Editing a minibinder against a DUF4364 family protein

The target is a DUF4364 family protein from Gudongella, possibly a single domain of it.

Target sequence: MFQGMSEDTALQRLILLKITSSSMSNITNTKISEAAIENFDMNFFQVQQHLSELTESGFLASSKFGGEVTYSITDAGDSILELFKDKLSDQISSLVESLFITSGQLQGADASYFLSETGEYSVDLVLTERGLTIFRLTLSIPDEIQAKKICSNWKLEPSNIFGKIMKIIDPV

Its site is mostly helical. Ala10, Leu14, Leu54, Ala76, Ile80, Leu83, Phe84 and the loop residue Phe59 provide a nonpolar surface, accompanied by polar Thr9, Ser57 and Ser79 and charged Arg13, Asp75 and Lys87.

Starting binder, 64 residues: SEEDRRRILQKLQDLLNAKDNGELTNEEVKEEEEKIRKELEVIGSPELMSIFLFFVEFFGAKEN

Computed backbone of the complex, before any changes:
């Protein structure tokens, strides 16, 4: 009854969560499967079983769009990724991130802050694609240390942060 | 609740860190897991239970 997952199974599911989370938008079953099979030691049937179980457990949300199943990560799935972030090697995390940077075309991320006349820090977070600004967020932050941290976090994971914002603003 | 969510996630993070640092024996880890399970039964959150079961299964794969 208490049969634990194999180490490979747990890691494979964590990798699939990372792949899904790294997409800026909902990602198709086909795209997830291709990434997993080509870059990690998974076969098609393992991927389908994992996606089904992750969805059933509430870590992924699925929808059907244009006749194809798409996935997005849920808050529970994000919590799993945060909890186990140190268990994904830097090599695995970097490989997954690189898959979406290339397919997302040339993107640039910038962050800056300055002390405004109000005595607060105006923080500006920007994402550009092929020279066009596709996202800009301006915040008023009273603490300089917090403003610096926000800028650093943005520069580190701009696509992931943007994707989460879009899930909140435009759910599904 | 959000307070319950933060508390449980912090306990799981603390347990993970303690195990990784060698601060707890396998028996102590299982004891802490059981305490967390009992709290989750009182809370009654399916989401938090799913997160906990994933956590337990992750470590169960590394049996002994």
């Amino acid at each position: 009854m208490f049969q634990g997952m194999s180490e490979d199974t747990a890691l494979q599911r964590l990798i699939l969560l990372k792949i899904t989370s790294s997409s800026m938008s909902n990602i198709t079953n086909t795209k997830i499967s291709e990434a997993a099979i080509e870059n990690f030691d998974m076969n098609f049937f393992q991927v389908q079983q994992h996606l089904s179980e992750l969805t059933e457990s509430g870590f992924l949300a699925s929808s059907k769009f244009g006749g194809e199943v798409t996935y997005s990560i849920t808050d529970a799935g994000d919590s799993i990724l945060e909890l186990f972030k140190d268990k994904l090697s830097d090599q695995i995390s970097s490989l997954v991130e690189s898959l979406f940077i290339t397919s997302g075309q040339l993107q640039g991320a910038d962050a800056s802050y300055f002390l405004s006349e109000t005595g607060e820090y105006s923080v500006d977070l920007v994402l550009t694609e092929r020279g066009l600004t596709i996202f800009r967020l301006t915040l008023s932050i009273p603490d300089e240390i917090q403003a610096k941290k926000i800028c650093s976090n943005w520069k580190l994971e701009p696509s992931n942060i943007f994707g989460k914002i879009m899930k909140i603003i435009d759910p599904v | 609740s959000e307070e319950d969510r933060r508390r449980i996630l912090q306990k799981l993070q603390d347990l993970l860190n303690a195990k990784d640092n060698g601060e707890l024996t396998n028996e102590e880890v299982k004891e802490e897991e059981e305490k967390i399970r009992k709290e989750l039964e009182v809370i009654g959150s399916p989401e938090l239970m799913s997160i906990f079961l994933f956590f337990v299964e992750f470590f169960g794969a590394k049996e002994n």

The binder meets the site mainly through helices 1 and 3. Every edit is to the binder, and each trial is compared with the template, meaning the best design so far. All structures and binding effects here are computed, not measured.

Trial 1. In silico, the Q13K and E57P variant's affinity declines relative to the template. In helix 1, Lys13 touches target Leu83 as glutamine did. In helix 3, Pro57 meets target Ser6 and Ala10, where glutamate had no steady partner. Other contacts shift, with binder Leu9, Leu12 and Ser50 losing interactions. Proline may distort the helix, but the two effects cannot be separated.

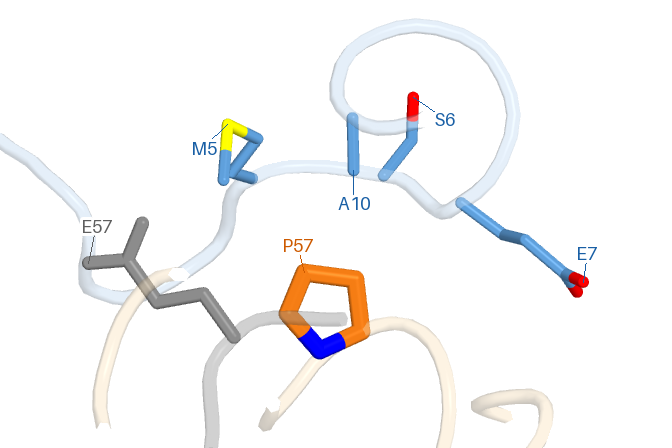
E57P near target Ser6 and Ala10, with the old side chain gray, the new one orange and target residues blue. Each close-up shows one of several predicted models, with close polar atoms joined by dashes; the text counts only contacts that most of the models share.

Trial 2. E47Q with F55I, both in helix 3, is predicted to be roughly affinity-neutral. Gln47 keeps glutamate's contact with target Ala76, while the smaller Ile55 keeps target Phe84 but lets go of Leu83. Helix 1 gains hydrogen bonds to the target's Leu83 backbone and Lys87, yet loses some packing and the salt bridge from binder Asp20. Gains and losses may cancel, and the template stays.

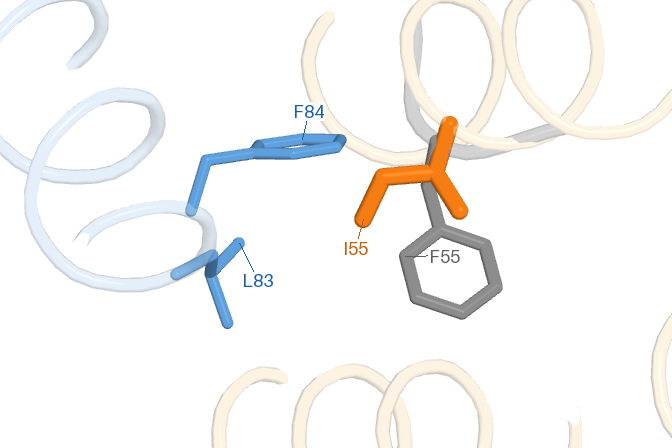
F55I beside target Leu83 and Phe84.

Trial 3. What Q13S and F54K produce is much weaker predicted binding. The variant cannot be placed reliably on the target, so its contacts are unknown. Binder Gln13 touched target Leu83, and binder Phe54, in helix 3, nestled among target Phe59, Ile80 and Phe84. Putting a charge in that oily patch is the likelier problem, although the serine may contribute.

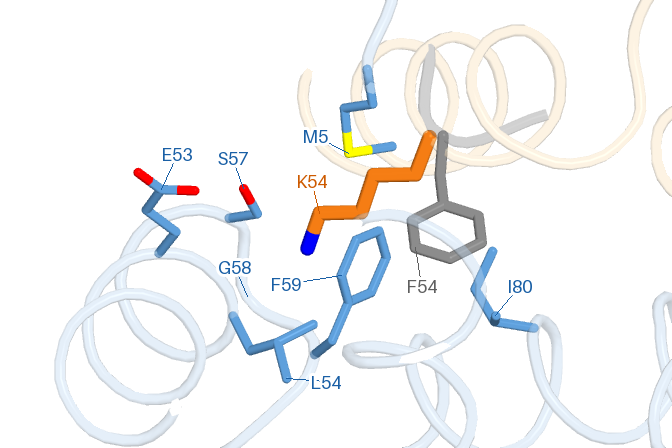
F54K near target Phe59 and Ile80, with the variant superimposed on the template's pose.

Trial 4. F54W seems to diminish affinity in the model. Tryptophan retains phenylalanine's partners and also reaches target Leu14. Nearby, binder Phe58 leaves target Phe84 and Lys87 for Thr9, and binder Phe59 meets Lys87. The larger ring may push its neighbors aside without fitting any better itself.

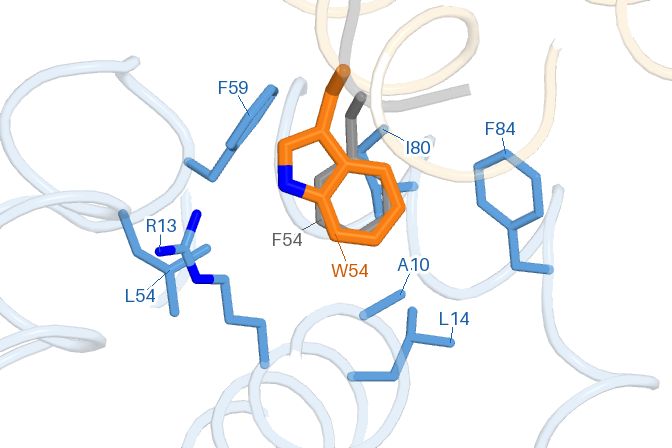
F54W among target Leu14, Phe59, Ile80 and Phe84.

Trial 5. L16M with K62P has an essentially neutral influence on computed binding. In helix 1, Met16 rests against target Leu83, Phe84 and Lys87, which leucine only grazed. In the terminal loop, Pro62 gives up lysine's salt bridge to target Glu7. These effects may offset each other, or both may be minor. Neither edit is kept.

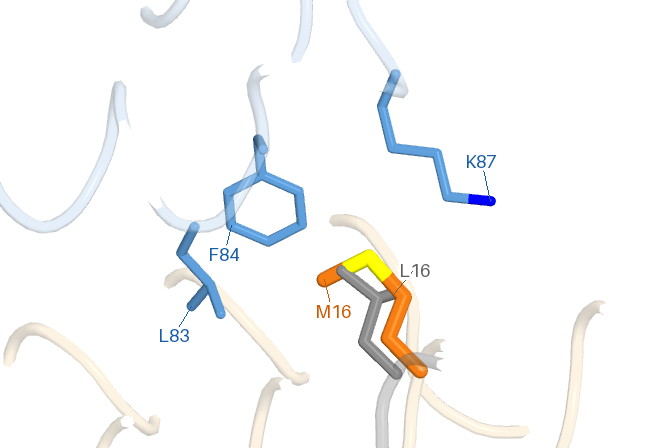
L16M beside target Leu83, Phe84 and Lys87.

Trial 6. With D4E and Q13E, both in helix 1, predicted engagement with the target intensifies. Binder position 4 has no steady target contact before or after, and Glu13 touches target Leu83 as glutamine did. In helix 3, Phe58 trades target Phe84 and Lys87 for Thr9, while binder Phe59 gains Ala10 and Lys87. A similar shift accompanied the decline in trial 4, so the contacts do not explain the gain, and neither edit can be credited alone. Both enter the template.

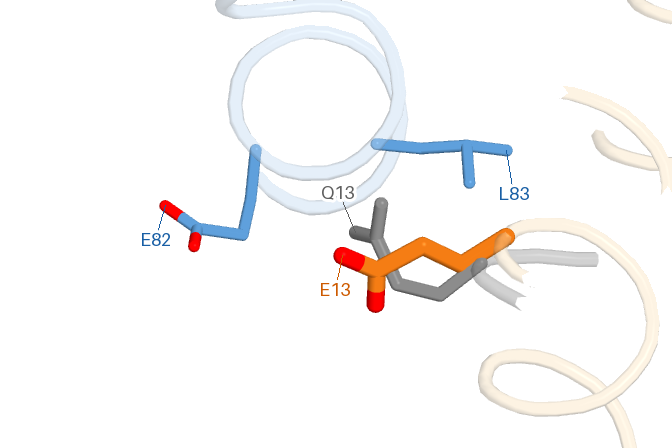
Q13E near target Glu82 and Leu83.

Trial 7. When F54W is made on the new template, computed affinity falls sharply. Binder Phe54 now reaches target Leu14 as well as Phe59, Ile80 and Phe84, so tryptophan adds no partner. Together with trial 4, this suggests that phenylalanine already fills the space available.

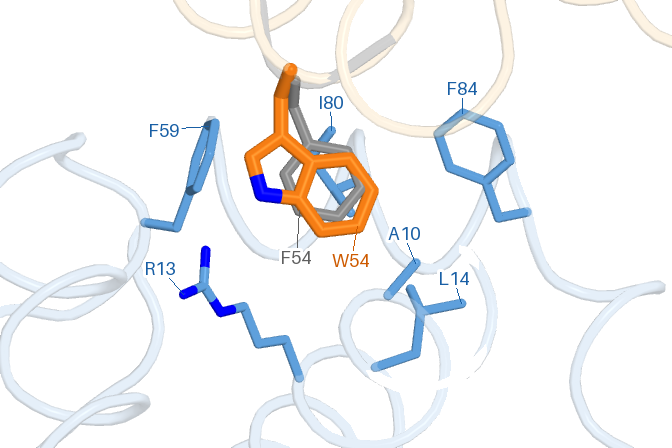
F54W surrounded by target Leu14, Phe59, Ile80 and Phe84.

Trial 8. F58N, in helix 3, is predicted to be affinity-enhancing. Phenylalanine lay against target Thr9 and Ala10, whereas asparagine keeps Ala10 and hydrogen-bonds to target Arg13. Its neighbors engage too: binder Glu57 forms a salt bridge with Arg13, binder Phe54 leans against that arginine, and binder Phe59 reaches target Leu14. A compact polar side chain plausibly lets this group settle around the arginine. F58N joins D4E and Q13E in the template.

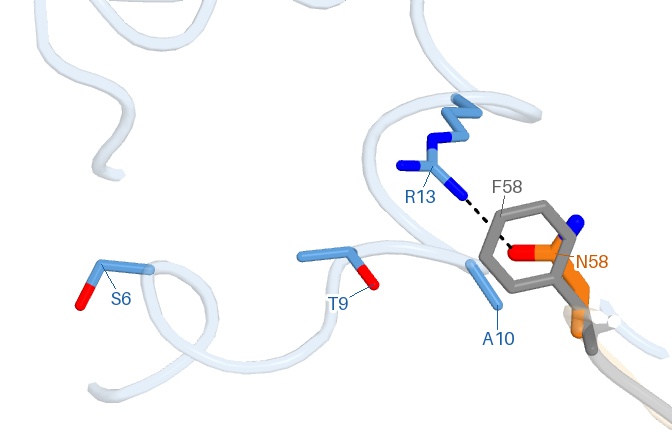
F58N beside target Thr9, Ala10 and Arg13.

Trial 9. L12F, in helix 1, yields far weaker modelled binding. Phenylalanine contacts target Leu83 just as leucine did, but binder Leu16, a turn along the helix, loses target Lys87. The rigid ring may be too bulky here and prop the helix away from the surface.

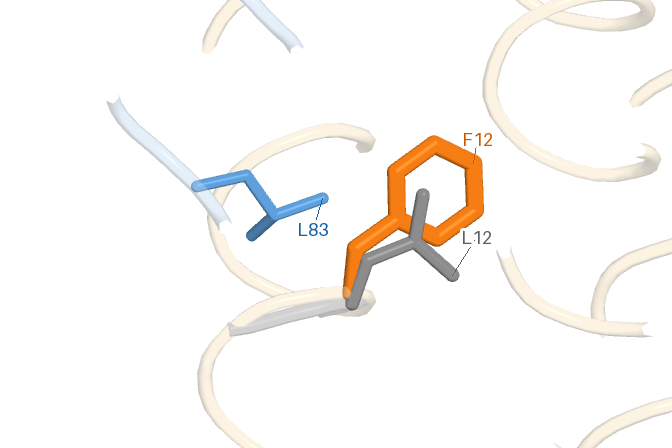
L12F against target Leu83.

Trial 10. E13D with F59W appears, by computation, to diminish affinity greatly. Binder Asp13 still touches target Leu83, and Trp59, in helix 3, keeps phenylalanine's contacts with target Ala10, Leu14, Phe84 and Lys87. Unchanged partners leave the drop unexplained. Tryptophan could crowd the site, and aspartate supports helices less well than glutamate.

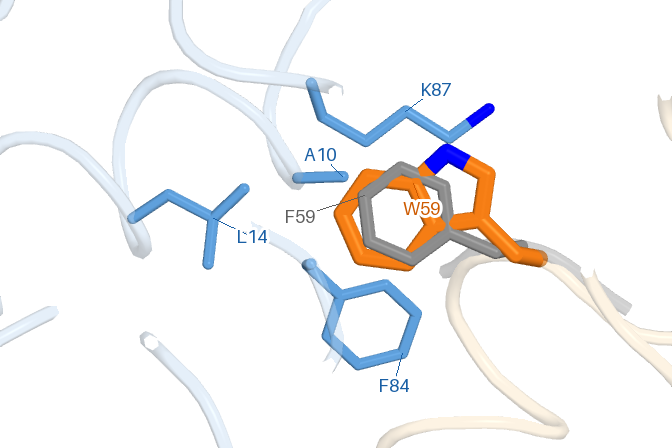
F59W among target Ala10, Leu14, Phe84 and Lys87.

Trial 11. N58H has little influence on predicted binding. Histidine preserves asparagine's contact with target Ala10 and its hydrogen bond to Arg13, and adds packing against Thr9 and Arg13. It seems to do the same job as a fairly compact polar group, with no clear reward for the extra contact. Asn58 stays.

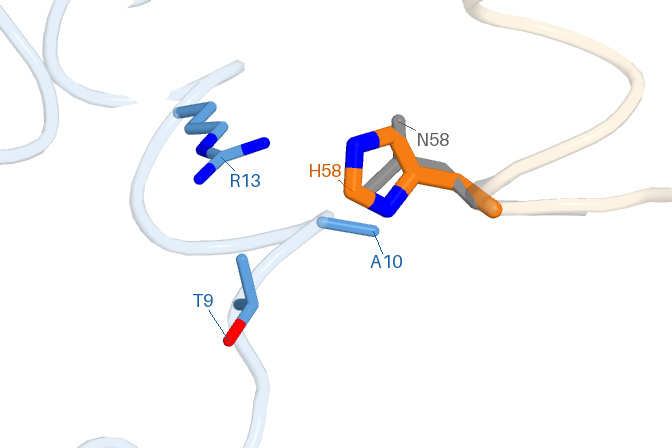
N58H beside target Thr9, Ala10 and Arg13.

Trial 12. With S50Q and I51L, both in helix 3, modelled engagement with the target fades markedly. Gln50 still touches target Phe59 but lacks serine's hydrogen bond to the backbone of target Ser57. Leu51 keeps target Ile80 while exchanging Ala76 for Phe59 and Ser79. A short hydroxyl group and isoleucine's particular branching may suit this close approach, though neither edit is tested alone.

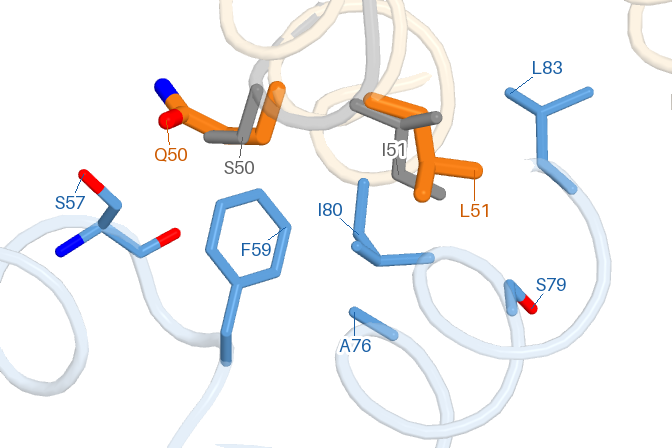
S50Q and I51L near target Ser57, Phe59, Ala76, Ser79 and Ile80.

Trial 13. In silico, the N58Q variant's affinity drops far below the template's. Glutamine still touches target Ala10, but hydrogen-bonds to that residue's backbone instead of to Arg13. Binder Glu13 also loses target Leu83. One extra methylene apparently carries the amide away from the arginine, so reach seems to matter as well as chemistry.

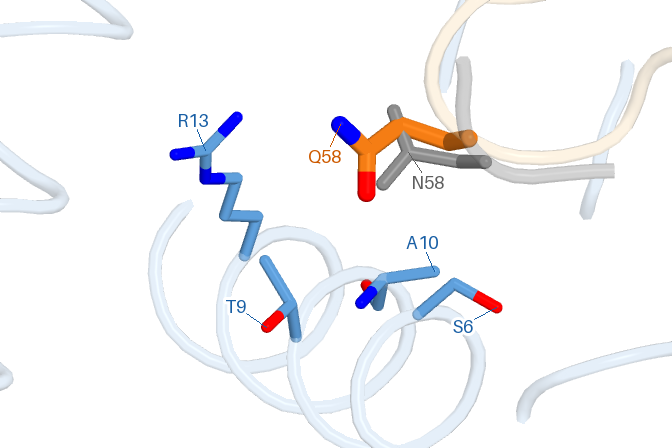
N58Q near target Ala10 and Arg13.

Trial 14. D14E with N58H registers as about affinity-neutral in the model. Binder position 14, in helix 1, has no steady target contact with either acid. His58 again touches target Thr9, Ala10 and Arg13 and keeps the hydrogen bond to the arginine, while binder Phe59 loses target Leu14. Since N58H alone is also neutral, D14E probably matters little. The template is unchanged.

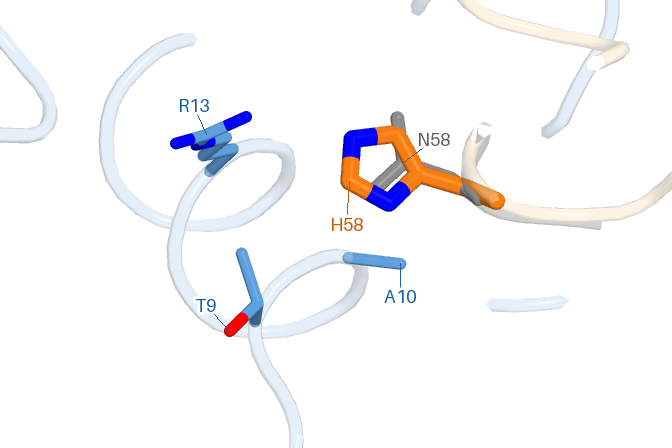
N58H, in the variant carrying D14E, near target Thr9, Ala10 and Arg13.

Trial 15. What N58Y produces is weaker predicted binding. Tyrosine retains the Ala10 contact and the hydrogen bond to target Arg13, and adds Thr9, while binder Leu9 gains target Ser79. However, binder Phe54 and Glu57 both lose Arg13. The hydrogen bond alone seems insufficient when a large ring disturbs the arginine's other partners.

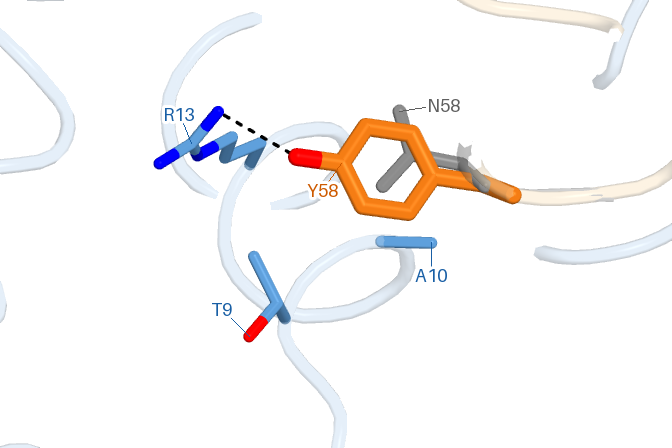
N58Y beside target Thr9, Ala10 and Arg13.

Trial 16. F55L with E57K, both in helix 3, seems to cut modelled affinity steeply. Leu55 keeps phenylalanine's contact with target Phe84. Lys57 replaces the salt bridge to target Arg13 with a positive charge close to that positive side chain. Repulsion is the likeliest cause, though the smaller leucine may share responsibility.

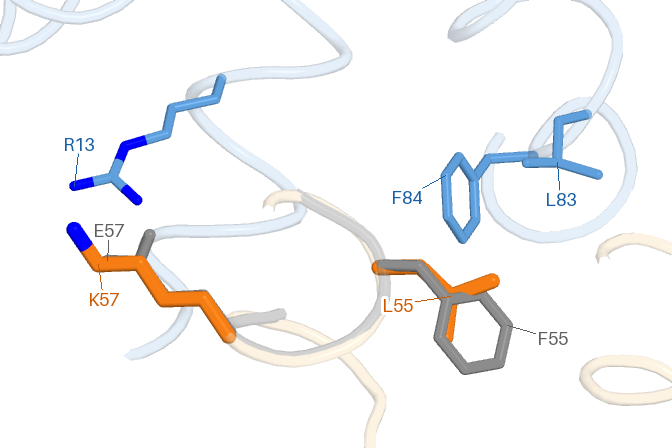
F55L and E57K near target Arg13, Leu83 and Phe84.

Trial 17. E47Q on its own has a roughly neutral influence on computed binding. Glutamine rests against target Ala76 as glutamate did. In agreement with trial 2, this contact does not appear to need a charge. Glu47 remains in the template.

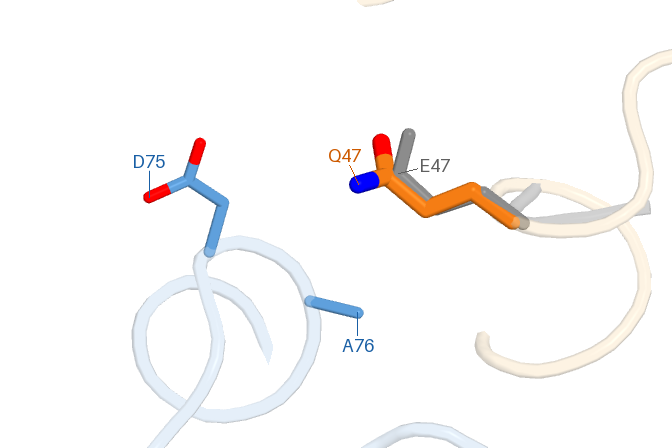
E47Q near target Asp75 and Ala76.

Trial 18. With L9T and E13L, both in helix 1, predicted engagement with the target fades. Binder Leu9 only brushed target Ser79 and Leu83, and threonine brushes just Leu83. Leu13 touches Leu83 as glutamate did. The contacts say little about the decline, which could reflect threonine's poorer fit in a helix or the loss of the negative charge.

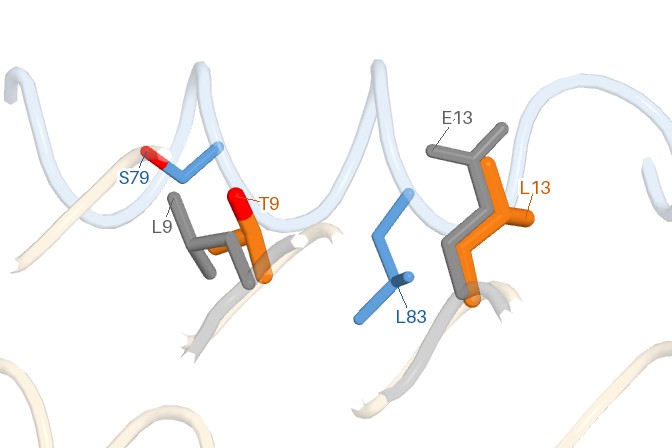
L9T and E13L near target Ser79 and Leu83.

The best design overall is that of trial 8, carrying D4E, Q13E and F58N. Its predicted binding is far better than the starting design's, and its interface is modelled with confidence.

Final binder: SEEERRRILQKLEDLLNAKDNGELTNEEVKEEEEKIRKELEVIGSPELMSIFLFFVENFGAKEN

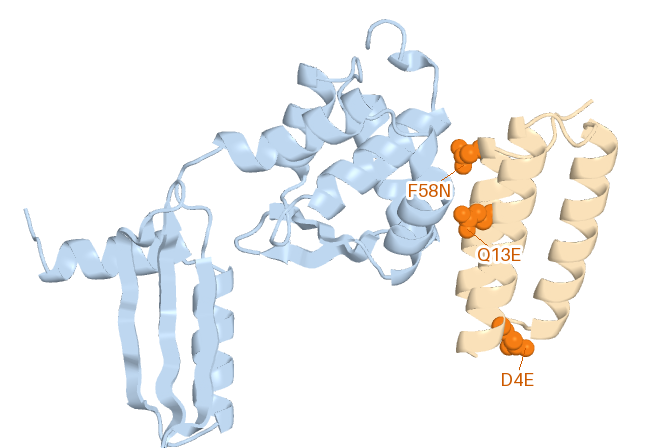
The final complex, with the target pale blue, the binder pale orange and side chains that differ from the start as orange spheres.

The predictions favor a nonpolar core of closely matched size. Binder Phe54 sits among target Leu14, Phe59, Ile80 and Phe84, supported by binder Ile51, Phe55 and Phe59. From helix 1, Leu12 covers target Leu83, and Leu16 covers Phe84 and Lys87.

Around this core, they favor well-placed polar groups. Target Arg13 is best served by an acid at binder position 57 and a compact hydrogen-bonding residue, asparagine or histidine, at 58. Binder Ser50 bonds to the target's Ser57 backbone, Arg5 to Ser79, and Asp20 pairs with Lys87. Glutamates at binder positions 4 and 13 help as a pair, while position 47 accepts glutamate or glutamine.

The predictions disfavor tryptophan at binder position 54, phenylalanine at 12, and glutamine or tyrosine at 58. Evidence from paired edits also cautions, less firmly, against lysine at 54 or 57, proline at 57, tryptophan at 59, and changing Ser50 and Ile51 together. Added bulk brings no predicted advantage here, and the model prefers side chains that fit while leaving their neighbors' interactions intact.